# Fitting a nanobody to a peptidoglycan-binding protein

How can a nanobody grip a surface where oily leucines and aromatic rings mingle with acids, amides and exposed backbone? It has to cover the nonpolar parts while leaving polar groups with partners. Here that surface spans helices and loops of a peptidoglycan-binding protein from Inconstantimicrobium porci. Nothing was measured: every structure and outcome below is a computed prediction.

Target sequence: MPYTKAYTESRFDPVKIANDYLNGDSKKIKQLQYILQALGYSFDKIDGICGPKTTKYIGELQKELGLNVDYKFGPHTIEKALALIKENW

Starting nanobody: QVQLVESGGGLVQAGGSLRLSCGASGTKYRFVVRGWYRQASGKQRELVASIKSYGKTDYADSVKGRFTISRDNAKNTVYLQMNSLKPEDTAVYYCKATSYNGEDRYDYWGQGTQVTVSS

Computed backbone of the complex, before any changes:
């Protein structure tokens, strides 16, 4: 029997990874959304919910920063993002 | 307050080039993203290209490799270099800029400039 590609793909869930890493902490998520917004990742509103849009932006930013795209918006990603804001203010 | 003014549109033959400019006047705002949209007759307005405050660019698939967005922050101006133009690129091109005040998002649009590409 061939291995099912669908089963393997269903285990990779970047939204779950990003949200679990932040423990669903709405205040922390809002702070990170403001960082993304300052870099030009637009939101209709800052809602403190790490959904598909926020997760997509995390991945895009990590790629732009030259980091592993692991969707974990942690201290290293934050440090580089803030440096980028400062350089382009 | 903020006014975006496009220039550089016109009539050009297929295969030709145009350079659009979008200057911001009134007051100096920090724009987090600027971009170009276009609207062909009878169609919805669509994103063509955007540039984030730190310089990251994004393009619609239909223009990749042919169009280039750039900026001159000293002049508060964004540009769209359009090469290898096709009749399908015929549209009114609009400049957009976004700023924030806290959580409040402000989108500013230019009046548009017509680009017509003849075959």

Numbering runs sequentially along each chain, with no antibody scheme. Substitutions are always in the binder, and each mutant is made from, and compared with, the best design so far.

## Mutant 1

Are Arg30Pro, Lys52Ile, Ser53Tyr and Tyr54Trp together expected to enhance or reduce affinity?

Prediction: Expected to reduce it. Originally, Arg30 in CDR1 and Ser53 in CDR2 hydrogen-bond to the backbone of target Ala38, while binder Lys52 and Tyr54 lie against target Leu39 and Tyr41. The mutant has no reliable placement, and no single substitution can be blamed.

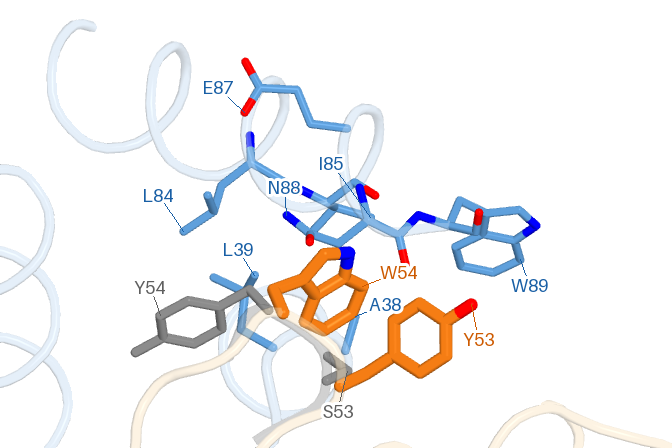
Tyr54Trp and Ser53Tyr overlaid on the earlier pose near target Ala38, Leu39 and Asn88, with old side chains gray, new ones orange and target residues blue. Dashes in these pictures mark polar contacts in a single prediction; only those that persist from model to model count as bonds in the text.

## Mutant 2

By your best estimate, does Glu103Met strengthen, weaken or preserve binding?

Prediction: Weakens it, by this estimate. Glu103 in CDR3 touches and hydrogen-bonds to target Tyr34. Methionine is a poor substitute for that polar partner, which may matter in this setting, and the complex becomes uncertain.

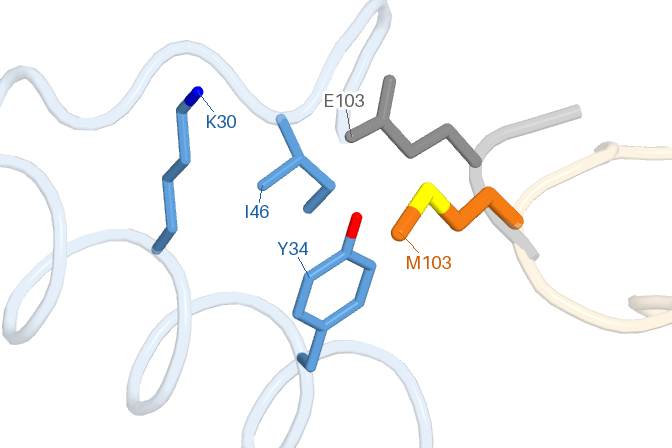
Glu103Met beside target Lys30, Tyr34 and Ile46.

## Mutant 3

Is Lys52Arg with Arg105Glu enhancing, neutral or detrimental for predicted affinity?

Prediction: Detrimental. Lys52 rests on target Leu39, Gly40 and Tyr41, and Arg105 in CDR3 forms a salt bridge with target Asp44. No dependable pose emerges. The bulkier arginine at 52 or the charge reversal at 105 could be responsible.

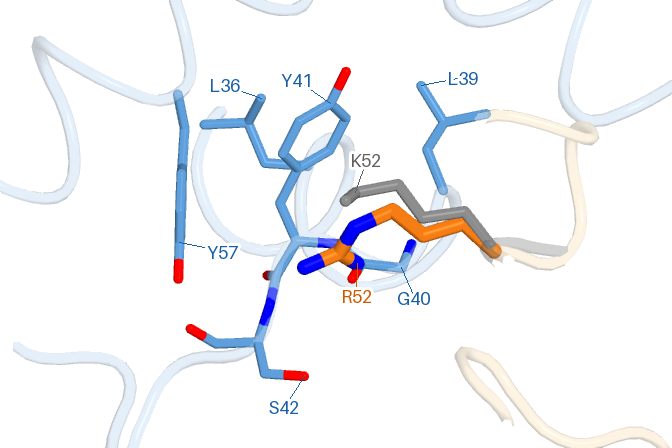
Lys52Arg overlaid on the earlier pose near target Leu39, Gly40 and Tyr41.

## Mutant 4

With Arg30Lys, Val32Phe, Gly102Gln and Arg105Asp, would the binder be expected to hold on more firmly?

Prediction: No, less firmly. Val32 sits against target Ala38 and Gly40, and the Gly102 backbone hydrogen-bonds to target Gln37. Enlarging either might cause crowding, while position 105 again turns acidic and position 30 loses reach. With no trustworthy pose, the cause stays open.

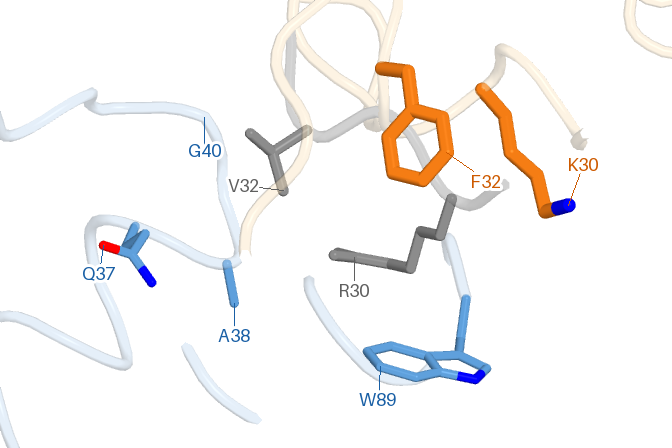
Val32Phe and Arg30Lys overlaid on the earlier pose near target Ala38, Gly40 and Trp89.

## Mutant 5

Should Val32Met with Tyr100Arg raise or lower affinity?

Prediction: Expected to lower it. Tyr100 in CDR3 leans on target Gln37 and hydrogen-bonds to the backbone of target Phe43. Both newcomers are long and flexible and may fit poorly, though the model cannot place them with confidence.

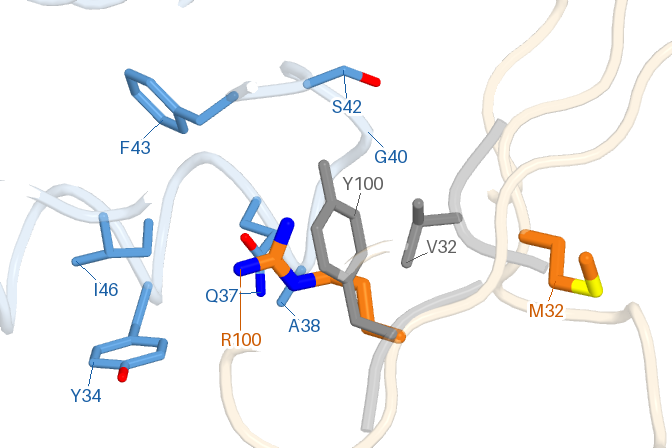
Tyr100Arg and Val32Met overlaid on the earlier pose near target Gln37, Gly40 and Phe43.

## Mutant 6

Would you estimate that Arg30Tyr with Glu103Met strengthens, weakens or preserves binding?

Prediction: Roughly preserves it, by this estimate. Tyr30 keeps arginine's contacts with target Ala38 and Trp89 and also reaches target Asn88. Met103 touches target Tyr34 without the hydrogen bond, and the Arg105 salt bridge disappears. Since Glu103Met alone fares worse, tyrosine appears to compensate. The starting design stays in place.

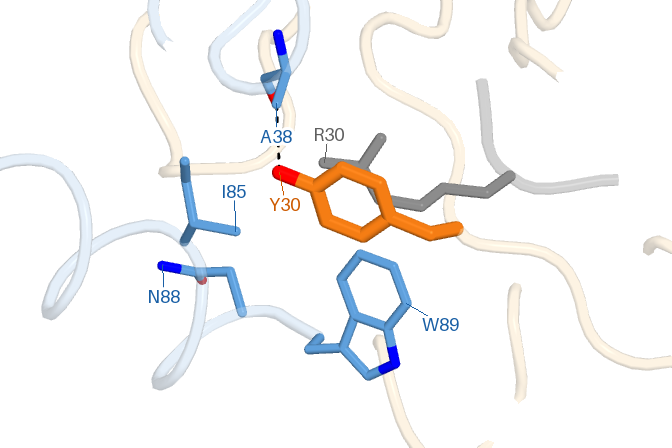
Arg30Tyr beside target Ala38, Asn88 and Trp89.

## Mutant 7

How would you class the predicted effect of Lys52Val, Tyr100Ser, Gly102Tyr and Glu103Trp on affinity?

Prediction: Detrimental. Two shorter side chains replace those resting on target Tyr41 and Gln37, and two large rings enter the CDR3 stretch facing target Gln37 and Tyr34. Crowding is plausible, but no convincing complex is available to show it.

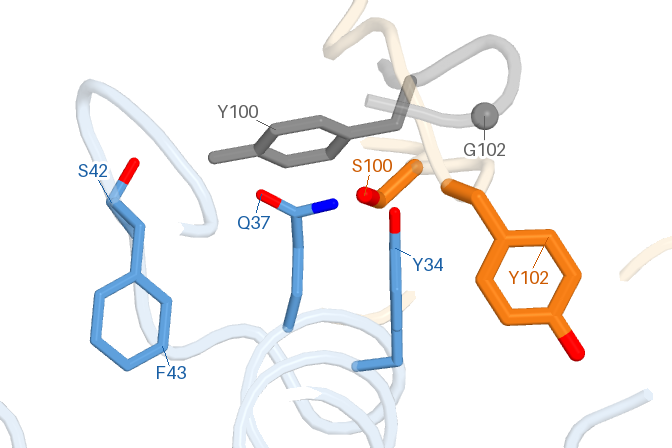
Gly102Tyr and Tyr100Ser near target Tyr34, Gln37 and Phe43.

## Mutant 8

Would Lys52Ser with Tyr54Phe give a firmer modelled grip?

Prediction: No, a looser one, with no settled pose. Serine lacks the long stem that lysine lays across target Gly40 and Tyr41. Phenylalanine lacks the hydroxyl with which Tyr54 can hydrogen-bond to target Tyr41. Either loss could matter.

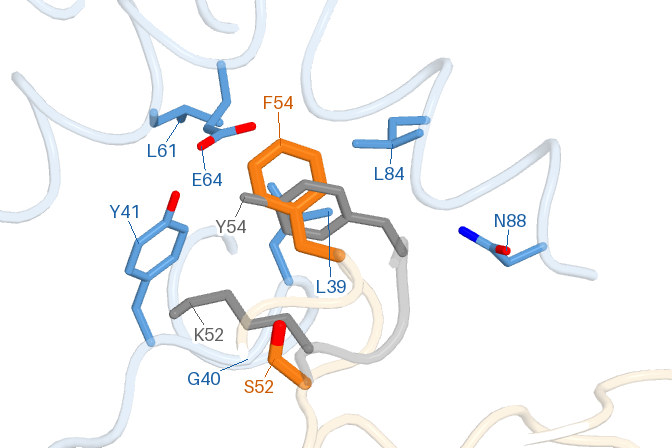
Tyr54Phe and Lys52Ser near target Leu39, Tyr41 and Leu84.

## Mutant 9

Is Tyr54Trp expected to be affinity-enhancing or affinity-reducing?

Prediction: Expected to be enhancing. Like tyrosine, tryptophan contacts target Leu39, Tyr41, Leu84 and Asn88, but it also reaches Leu61 and Glu64. Its hydrogen bond goes to the target's Leu39 backbone instead of Tyr41. The broader ring probably fills this leucine-rich patch better. Binder Lys56 gains a salt bridge with target Glu64, while Ser53 loses its hydrogen bond. This becomes the best design so far.

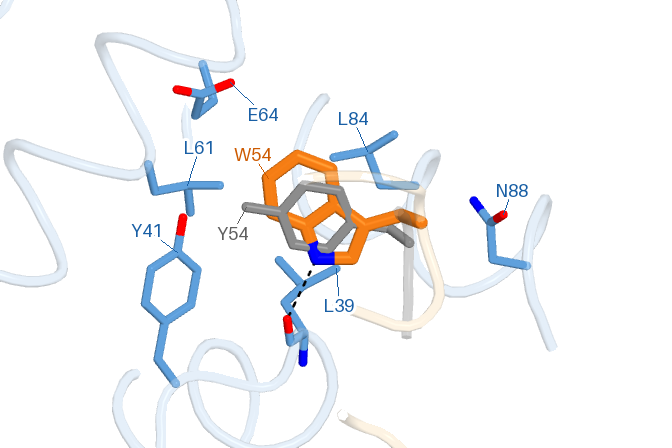
Tyr54Trp among target Leu39, Tyr41, Leu61, Glu64, Leu84 and Asn88.

## Mutant 10

What is your estimate for Lys52Arg with Trp54Tyr: stronger, weaker or unchanged binding?

Prediction: Much weaker, by this estimate. Tryptophan's wide coverage is surrendered and the pose becomes doubtful. This mutant equals the confidently posed starting design plus Lys52Arg, so arginine itself seems ill-suited to the spot beside target Gly40 and Tyr41.

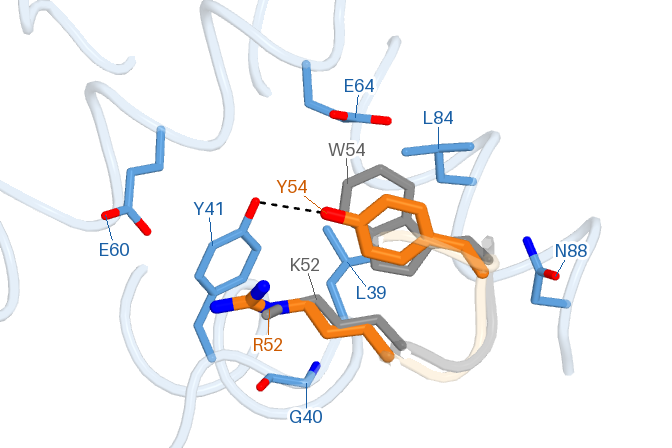
Trp54Tyr and Lys52Arg near target Leu39, Gly40 and Tyr41.

## Mutant 11

Is the predicted effect of Lys52Met with Tyr100Ser enhancing, neutral or detrimental?

Prediction: Enhancing. Methionine, unbranched like lysine, keeps the contacts with target Gly40 and Tyr41. Ser100 only grazes target Gln37, where tyrosine pressed against it. Binder Val33 now meets target Gly40, and binder Lys56 moves its salt bridge to target Glu60, although Glu103 and Arg105 lose their bonds to target Tyr34 and Asp44. A smaller residue at 100 may let the loops resettle, but neither substitution is isolated. Both carry forward.

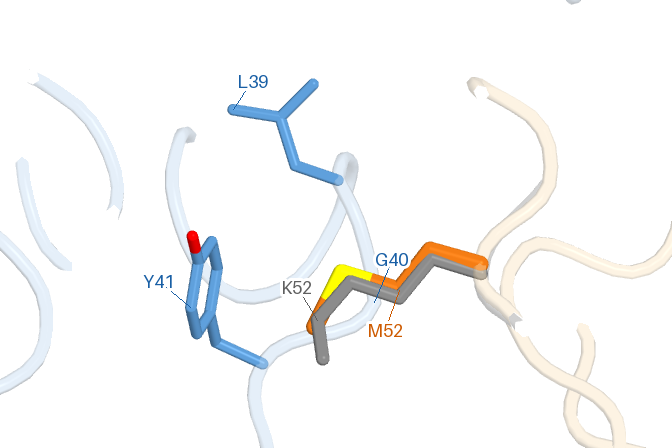
Lys52Met against target Leu39, Gly40 and Tyr41.

## Mutant 12

Given Ser53Asp, would the binder be expected to cling more firmly?

Prediction: No, far less firmly. Serine scarcely reaches target Asn88, whereas aspartate rests on it, and binder Arg30 gains a hydrogen bond to that residue's backbone. These added contacts do not explain the drop. Partly burying an unpaired charge is one possibility.

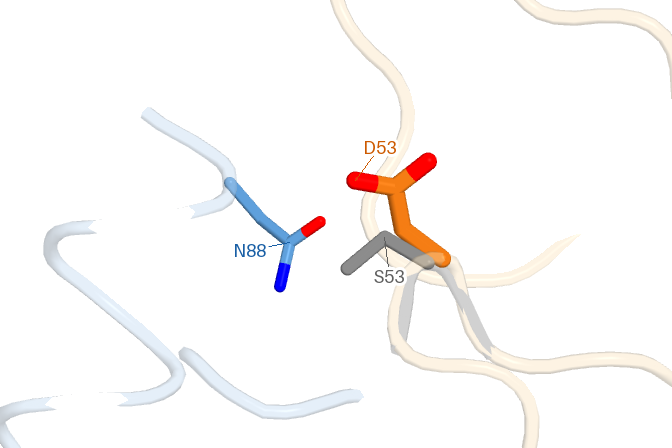
Ser53Asp beside target Asn88.

## Mutant 13

Are Asp104Leu and Arg105Ser expected to enhance or reduce affinity?

Prediction: Expected to do neither. Position 104 merely brushes target Gln37 either way. Ser105 still touches that glutamine but loses arginine's hydrogen bonds to target Ser42 and the Phe43 backbone. Those bonds appear dispensable, unless leucine offsets their loss. Neither substitution is kept.

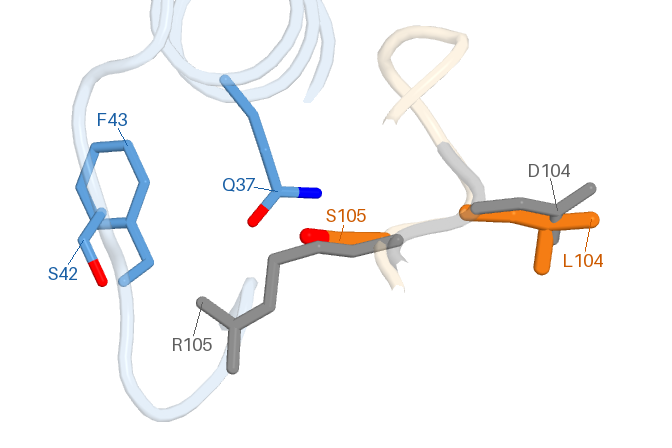
Arg105Ser and Asp104Leu near target Gln37, Ser42 and Phe43.

## Mutant 14

By your estimate, does Asn101Lys strengthen, weaken or preserve binding?

Prediction: Weakens it, by this estimate. Asn101 in CDR3 skims target Ala38 and Trp89. Lysine finds no lasting partner, and the neighboring Gly102 loses its backbone hydrogen bond to target Gln37. Asparagine may therefore help shape the loop.

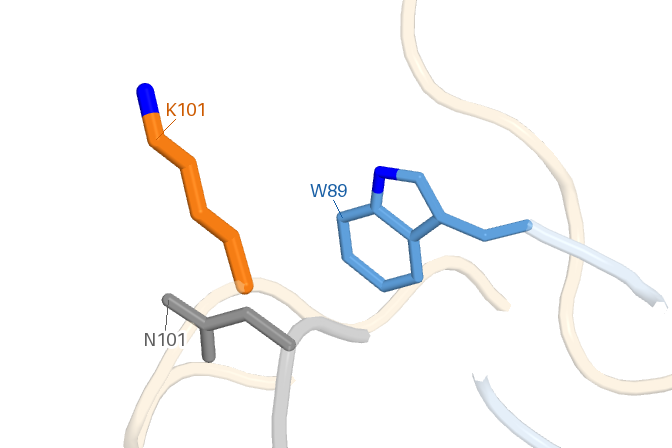
Asn101Lys near target Trp89.

## Mutant 15

Would you class Asn101Ile as enhancing, neutral or detrimental for modelled affinity?

Prediction: Strongly detrimental. Asparagine's light contacts give way to an unresolved pose. Branched isoleucine tolerates fewer backbone conformations, which again suggests a role in loop shape.

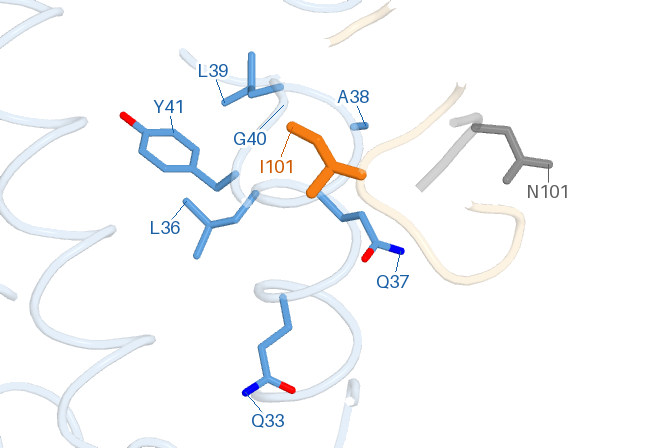
Asn101Ile overlaid on the earlier pose near target Gln37 and Ala38.

## Mutant 16

With Met52Lys, Ser53Asn, Glu103Pro and Asp104Gln, would the predicted hold be firmer?

Prediction: Yes, firmer. Lys52 keeps methionine's contacts, and Asn53 turns a glancing touch into a hydrogen bond with the backbone of target Asn88. Pro103 stays against target Tyr34, and Gln104 remains peripheral. Binder Ser100 settles onto target Gln37, while binder Lys56 loses its salt bridge. The new bond, a stiffer loop or the removal of two acids could each help. All four substitutions are kept.

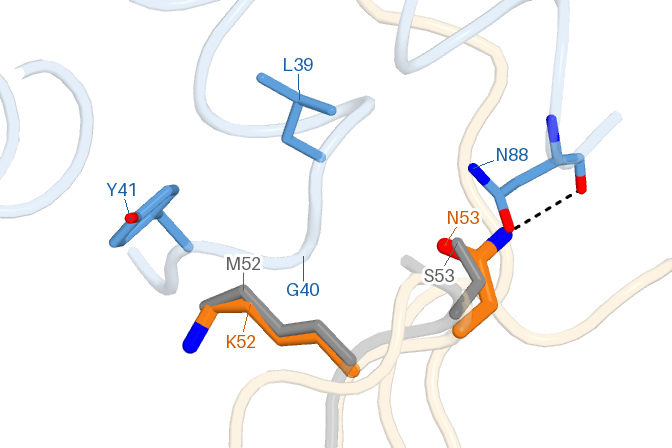
Met52Lys and Ser53Asn near target Gly40, Tyr41 and Asn88.

## What does this target want from a binder?

Mutant 16 is the best overall, with a confidently modelled interface and far better predicted binding than the start. It carries Ser53Asn, Tyr54Trp, Tyr100Ser, Glu103Pro and Asp104Gln.

Final nanobody: QVQLVESGGGLVQAGGSLRLSCGASGTKYRFVVRGWYRQASGKQRELVASIKNWGKTDYADSVKGRFTISRDNAKNTVYLQMNSLKPEDTAVYYCKATSSNGPQRYDYWGQGTQVTVSS

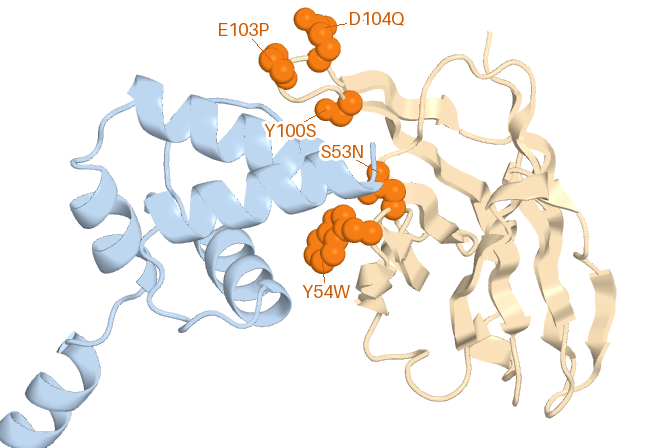
The final complex, with the target pale blue, the binder pale orange and side chains that differ from the start as orange spheres.

Above all, the predictions favor tryptophan at binder position 54, covering target Leu39, Tyr41 and Leu84 and hydrogen-bonding to the Leu39 backbone. It is the only gain traced to one substitution. Beside it, they favor slender lysine or methionine at 52 and a neutral, polar residue at 53. In CDR1, Arg30 bonds to the target's Asn88 backbone and rests on its Trp89, while Val32 and Val33 meet target Gly40.

In CDR3, the favored design has a small Ser100, retains Asn101 and Gly102 to support the backbone bond with target Gln37, and sets Pro103 against target Tyr34. The evidence for serine and proline comes only from combinations. Positions 104 and 105 look more tolerant.

The predictions argue against arginine at 52, aspartate at 53, and lysine or isoleucine at 101. Larger residues at 32 or 102 and acids at 105 appear only in poorer combinations, so those warnings are less certain. Salt bridges come and go as the design improves, suggesting that fit and backbone hydrogen bonds count for more on this surface.